Designing a minibinder for a stress-response A/B barrel protein

How can a small helical protein grip a surface where hydrophobic side chains lie among acids and polar groups? It must cover the greasy atoms without leaving the polar ones cut off from water and unpaired. That is the problem posed by a mostly helical site on the target, a stress-response A/B barrel domain-containing protein from Bacteroidota.

Target: MENRRKFMKKMAAGLAATGLVSVSATTEAANSPMKKVFVHHVFFWLKEPKNAEARKAFEKGIHALVKVPQIQSYHIGTPVESPREVVDDSFTYSYIAFFKNGADQDIYQTHPIHLKFVEDCQHLWEKVIVYDAIN

Starting binder: SSEENMSIRELARLIKRLAKKSDGAFGKFIRRYVRIFERLYRGGDLERAYRVLRFILRMLRKYLRQ

This is the structural model for those sequences.
């Protein structure tokens, strides 16, 4: 253990407390592999992607969908426009959800909240692509 | 069980009506959920099986309402 390192950490913490130096918590959040998860990534193409009411209805539905208990974490987003050919920005919404395993994802598929999402919103989209992945 | 048998017969009738229409994206969507229902039913998970069955019937009734 380097005495210099301990001293510098203590000094940096003190300066952060004064507001003079920010000690980034991101050093504790340095990138690391996710633990074993089931990734469920869905892309939606709405029939009317510029229709504000259609988008509002879809967003209401998808934000209700993510309340399914088996979902560990999620992201809902829209495309980032890119001149790079390999970047597909043609979708309307990107939805990614993380599950403990395939069994939990199977429970999600038949969960009443999921079935209601499909019932309420299926008419809004013309195309869906699903990428499921494990590690 | 009598109510459940009537629901399964209704499914069969509505699928025949669906087959008379174009089999586009809606037909593919329904077949996916019918397969889920069948797997759960054969596997003895009747609670989830009948939940899925009721969902399929609601979707079919809405689509065929014309």
């Amino acid at each position: 253990m380097e005495n210099r390192r301990k001293f510098m950490k203590k000094m940096a913490a003190g300066l952060a407390a004064t507001g003079l130096v920010s000690v980034s918590a991101t050093t504790e959040a340095a990138n690391s592999p996710m633990k074993k998860v089931f990734v469920h990534h869905v892309f939606f193409w709405l029939k009317e992607p510029k229709n504000a009411e259609a988008r509002k209805a879809f967003e209401k539905g998808i934000h209700a969908l993510v309340k399914v208990p088996q979902i560990q974490s999620y992201h809902i987003g829209t495309p980032v426009e890119s001149p790079r050919e390999v970047v597909d920005d043609s979708f309307t919404y990107s939805y990614i959800a993380f599950f403990k395993n395939g069994a939990d994802q199977d429970i999600y598929q038949t969960h009443p909240i999921h079935l209601k999402f499909v019932e309420d919103c299926q008419h809004l989209w013309e195309k869906v692509i699903v990428y499921d992945a494990i590690n | 069980s009598s109510e459940e048998n009537m629901s399964i017969r209704e499914l069969a009738r509505l699928i025949k009506r669906l087959a008379k229409k174009s089999d586009g994206a809606f037909g593919k969507f329904i077949r996916r959920y019918v397969r889920i229902f069948e797997r759960l039913y054969r596997g003895g998970d009747l609670e989830r099986a009948y939940r899925v069955l009721r969902f399929i019937l609601r979707m079919l009734r809405k689509y065929l309402r014309q």

All structures and effects here come from computational prediction, not measurement. Residues numbered above 100 belong to the target, the rest to the 66-residue binder, which meets it through helices 2 and 3. Each mutant is made from, and compared with, the template, meaning the best design so far.

Problem 1. What does V52N+F55W do in helix 3?

Solution. The predicted effect is strongly negative. In the template, V52 rests against T110, and F55 covers L115, V118 and E119. The mutant cannot be placed reliably on the target, perhaps owing to asparagine's polarity or tryptophan's bulk.

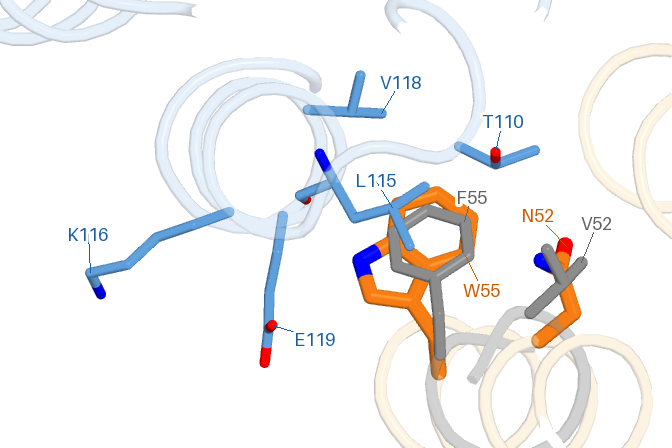
V52N+F55W overlaid on the template's pose near T110, L115, V118 and E119, with old side chains gray, new ones orange and target residues blue. The close-ups each come from a single predicted structure, whose polar contacts are dashed; the text follows the consensus of the predictions, so the two can differ.

Problem 2. How does R48Y+F55D+K62A fare?

Solution. It underperforms badly in silico, with no dependable binding mode. R48 normally forms a salt bridge with D106 and a hydrogen bond to T110, while K62 only grazes E119. Tyrosine lacks the charge for that bridge, and D55 would put an acid beside hydrophobic residues and E119.

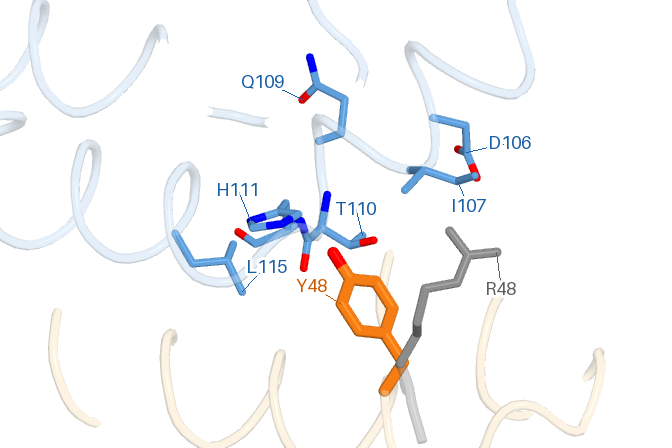
R48Y overlaid on the template's pose near D106 and T110.

Problem 3. What follows from R32F+R51L+K62G?

Solution. This mutant is predicted to bind worse, and its placement is uncertain. In the template, R32 in helix 2 hydrogen-bonds to Q109, while R51 in helix 3 bonds to the T110 backbone and lies against P112 and L115. Hydrophobic side chains cannot supply those bonds.

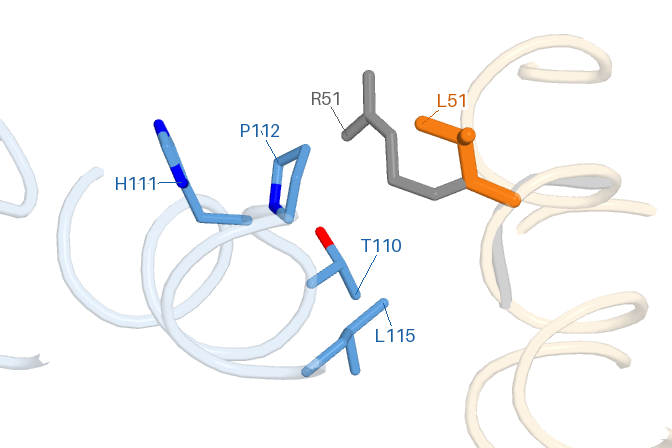
R51L superimposed on the template's pose beside T110, P112 and L115.

Problem 4. And R32E+R51N+R58L?

Solution. The predicted effect is negative, again without a clear docking position. The substitutions reverse the charge facing Q109, shorten the reach toward T110 and remove R58's salt bridge to E119. Any of these could contribute.

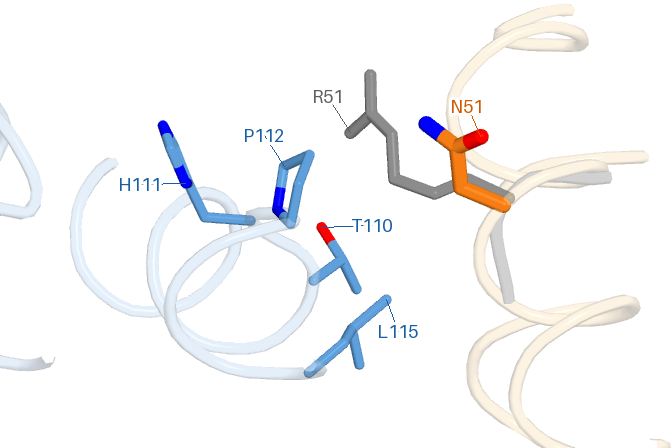
R51N beside T110, P112 and L115.

Problem 5. Does L18H+A49S, in helices 1 and 3, matter?

Solution. It is predicted to be very harmful, leaving no trustworthy complex. Neither original residue steadily touches the target, so contacts do not explain this. The more polar replacements may disturb the binder's own fold.

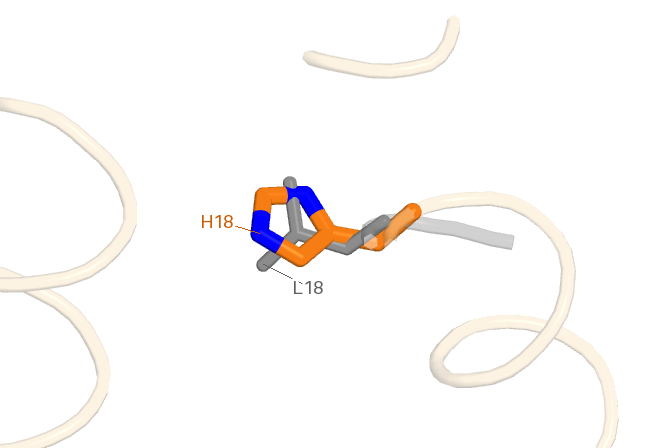
L18H overlaid on the template's pose, with no target residue nearby.

Problem 6. What happens with R48H+R51G+F55I?

Solution. Predicted binding is far worse, and the binder's position is unresolved. Histidine is a doubtful partner for D106, glycine offers P112 and L115 no side chain, and isoleucine lacks the flat ring that covers L115 and V118.

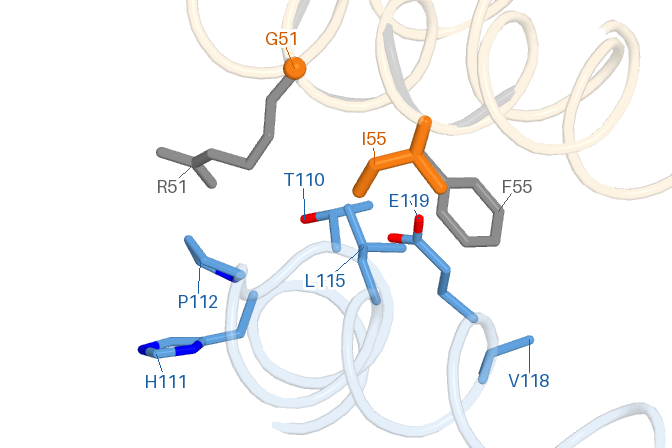
R51G+F55I laid onto the template's pose near P112, L115 and V118.

Problem 7. How does R9K+V34T+L57V, one substitution per helix, compare?

Solution. It greatly underperforms in silico and finds no reliable placement. None of the original residues makes lasting target contact, so the interface offers no explanation.

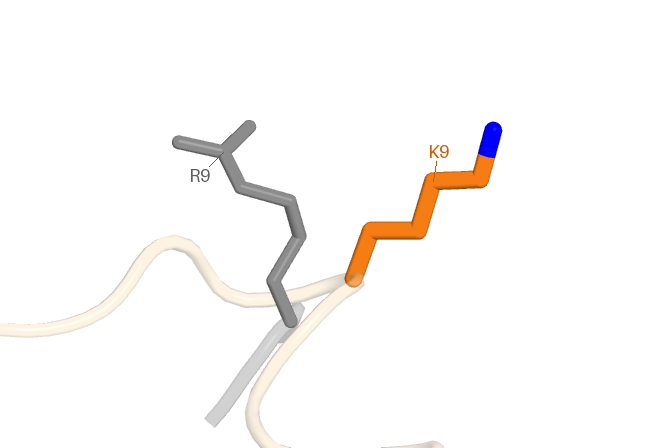
R9K overlaid on the template's pose, away from the target.

Problem 8. What is the effect of A25V+K62R?

Solution. The pair is predicted to be harmless but no real help, so the template stays. R62 gains a salt bridge to E119 and a hydrogen bond to its backbone, while position 25 in helix 2 still lacks steady contact. New bonds need not improve a design.

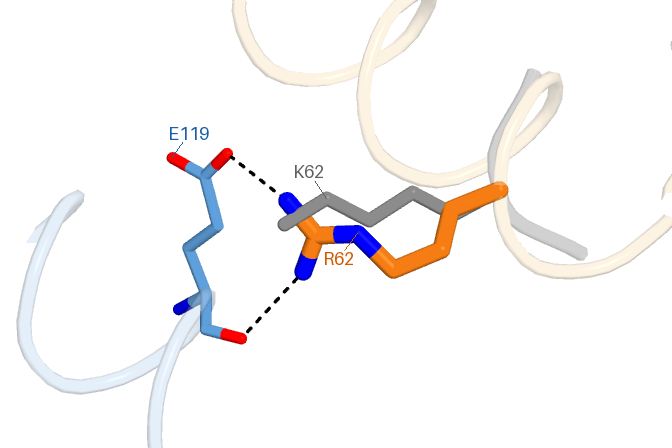
K62R beside E119.

Problem 9. What about A25V+F29M+K62R?

Solution. The predicted effect is strongly positive, and this mutant becomes the template. M29, in helix 2, sits against V118 and Q122 as F29 does in the starting binder. V25 now brushes Q122, W125, E126 and K127, R62 lies along E119 and pairs with its charge, and Y33 gains a hydrogen bond to H114.

Only F29M separates this mutant from the previous one, so it makes the difference in this background. Flexible methionine may let helix 2 settle more snugly than a rigid ring allows.

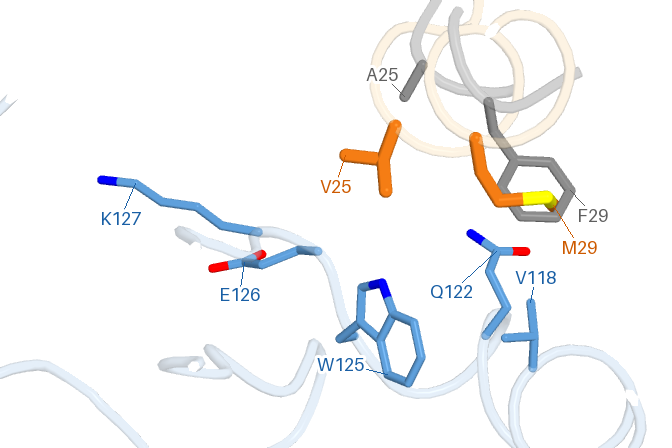
A25V+F29M with V118, Q122, W125, E126 and K127.

Problem 10. What does V25N+R39H do in helix 2?

Solution. It is predicted to bind much worse. N25 gains a hydrogen bond to the W125 backbone, while H39 loses arginine's faint contact with D106. These small changes hardly explain the drop, though stripping water from asparagine may be costly.

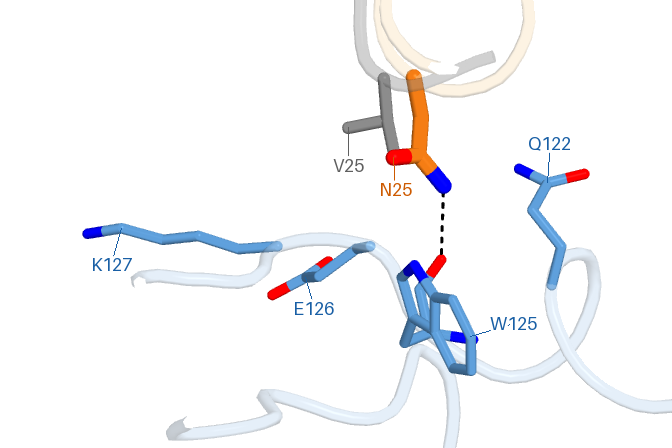
V25N near Q122, W125, E126 and K127.

Problem 11. How does L40E+R51L perform?

Solution. It underperforms severely in silico. L51 keeps contact with L115 but loses P112 and the T110 backbone bond. E40, in helix 2, gives up a light touch on T110, and new packing of R48 against T110 apparently fails to compensate.

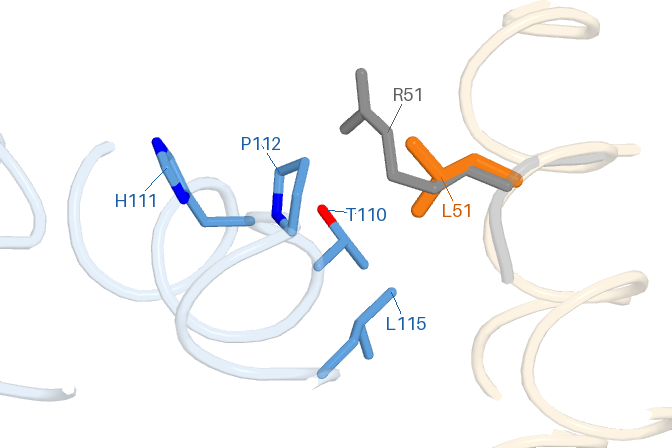
R51L with T110, P112 and L115.

Problem 12. What comes of R48P+R58L?

Solution. The pair is predicted to be harmful. P48 loses the hydrogen bond to T110, and L58 still touches E119 but cannot form a salt bridge. Proline might also strain helix 3.

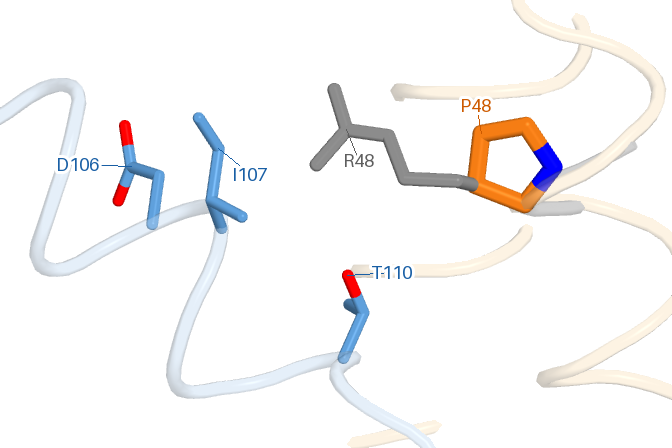
R48P near D106, I107 and T110.

Problem 13. What does L40N+R51W change?

Solution. Its predicted effect is sharply negative. W51 merely skims T110 and L115, without the backbone bond, and N40 makes no steady contact, although R48 again leans on T110. Bulk seems a poor substitute for arginine's reach, but position 40 may share the blame.

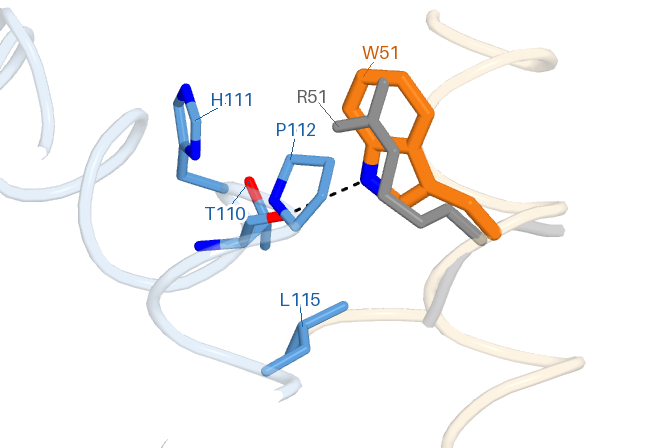
R51W beside T110, P112 and L115.

Problem 14. How does M59I+R62K fare in helix 3?

Solution. It is predicted to bind worse. I59 preserves methionine's contact with E119, but K62 loses both the packing and the salt bridge there. Arginine's broad guanidinium group may suit this acid better than lysine's amine.

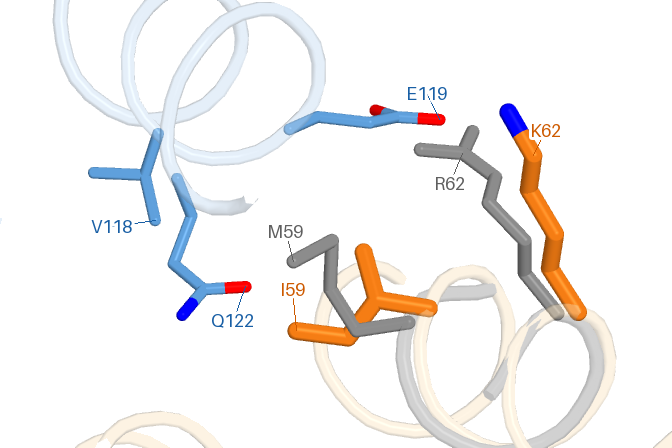
M59I+R62K near V118, E119 and Q122.

Problem 15. What results from Y33N+R58A+M59F?

Solution. The set is predicted to be very harmful, with no credible docking. In the template, Y33 in helix 2 hydrogen-bonds to H114 and the Q109 backbone while resting on L115, a span probably beyond asparagine. The other substitutions remove a salt bridge to E119 and put a rigid ring beside it.

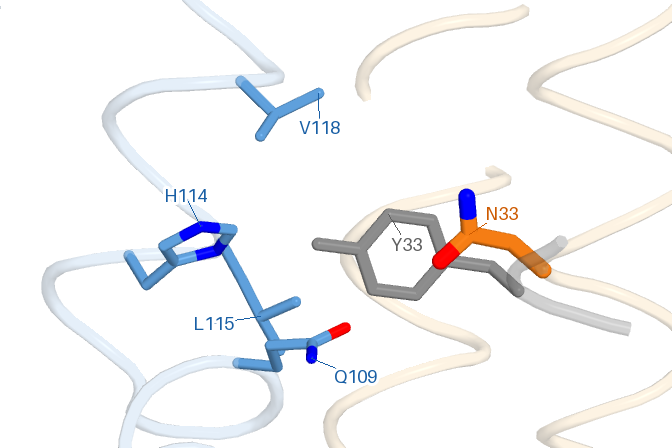
Y33N overlaid on the template's pose near Q109, H114 and L115.

Problem 16. Does S22P+L57V make a difference?

Solution. It outperforms the template in silico and replaces it. Neither position steadily contacts the target before or after, so the cause is unclear. Proline may stiffen the loop before helix 2, but neither substitution is tested alone. L57V also appears in mutant 7, so belonging to a losing set need not rule a substitution out.

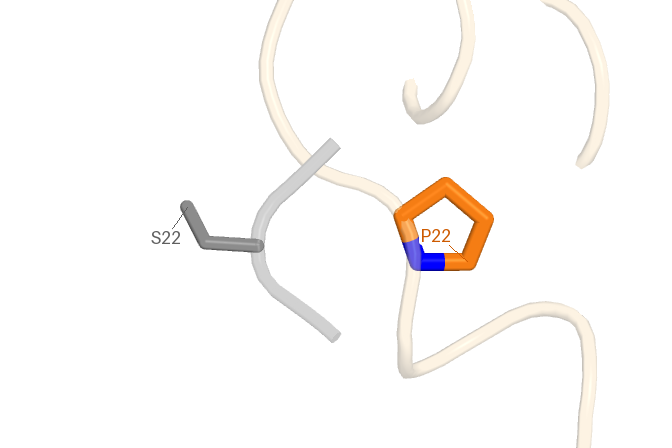
S22P with the old binder laid onto the new pose and no target residue nearby.

Problem 17. What does V25W+F55Y+M59Y do?

Solution. Predicted binding is much worse, and no reliable complex emerges. V25 rests on E126 in this template, F55 on L115, V118 and E119, and M59 on E119. Every replacement is larger, so crowding is plausible.

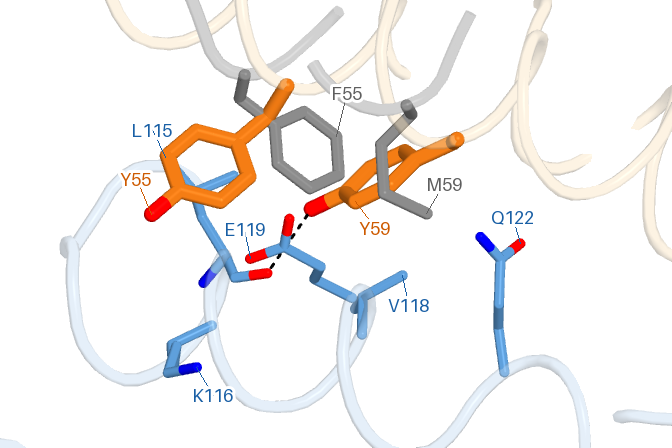
F55Y+M59Y superimposed on the template's pose near L115, V118, E119 and Q122.

Problem 18. How does F26L+R51K compare?

Solution. It underperforms heavily in silico, with its placement in doubt. Leucine may not reproduce the packing of F26, in helix 2, against Q122. Lysine keeps R51's charge but may not match its combination of T110 backbone bonding and contact with P112 and L115.

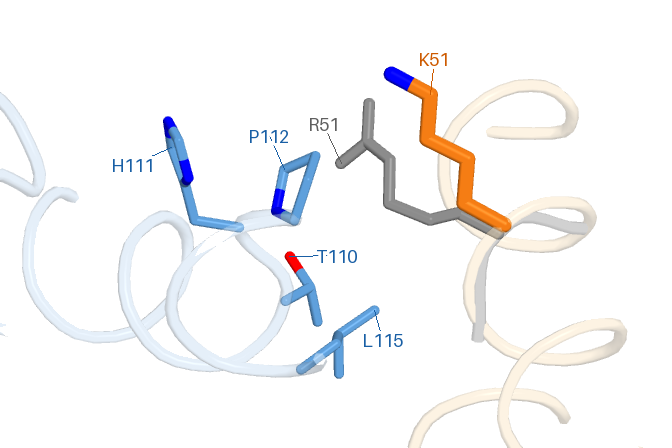
R51K beside T110, P112 and L115.

The best design overall is mutant 16, which carries S22P+A25V+F29M+L57V+K62R and is predicted to bind far better than the starting binder.

Final binder: SSEENMSIRELARLIKRLAKKPDGVFGKMIRRYVRIFERLYRGGDLERAYRVLRFIVRMLRRYLRQ

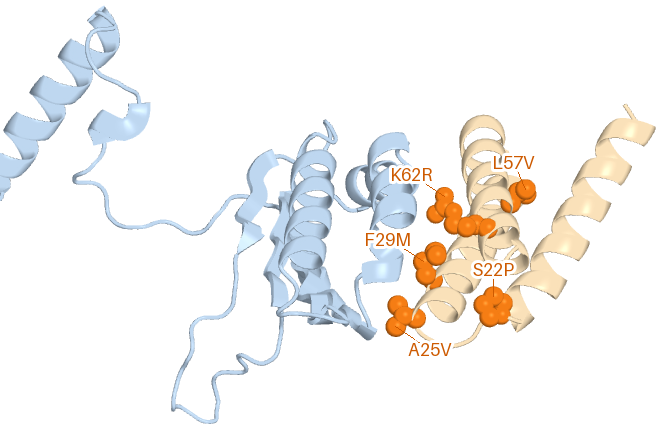
The final complex, with the target pale blue, the binder pale orange and side chains that differ from the start as orange spheres.

The predictions favor a closely fitted hydrophobic center: F55 over L115 and V118, and flexible M29 against V118 and Q122, flanked by V25, F26, V52 and M59. Y33 adds a ring that both packs and hydrogen-bonds. Around this center they favor arginines, with R32 reaching Q109, R48 and R51 bonding to T110, and R58 and R62 pairing with E119.

Only F29M is isolated by a comparison, so the other preferences are inferred from grouped substitutions. Those predictions argue against trading interface arginines for hydrophobic residues or even lysine, against adding bulk or negative charge around position 55, and against assuming that residues away from the target can be changed freely.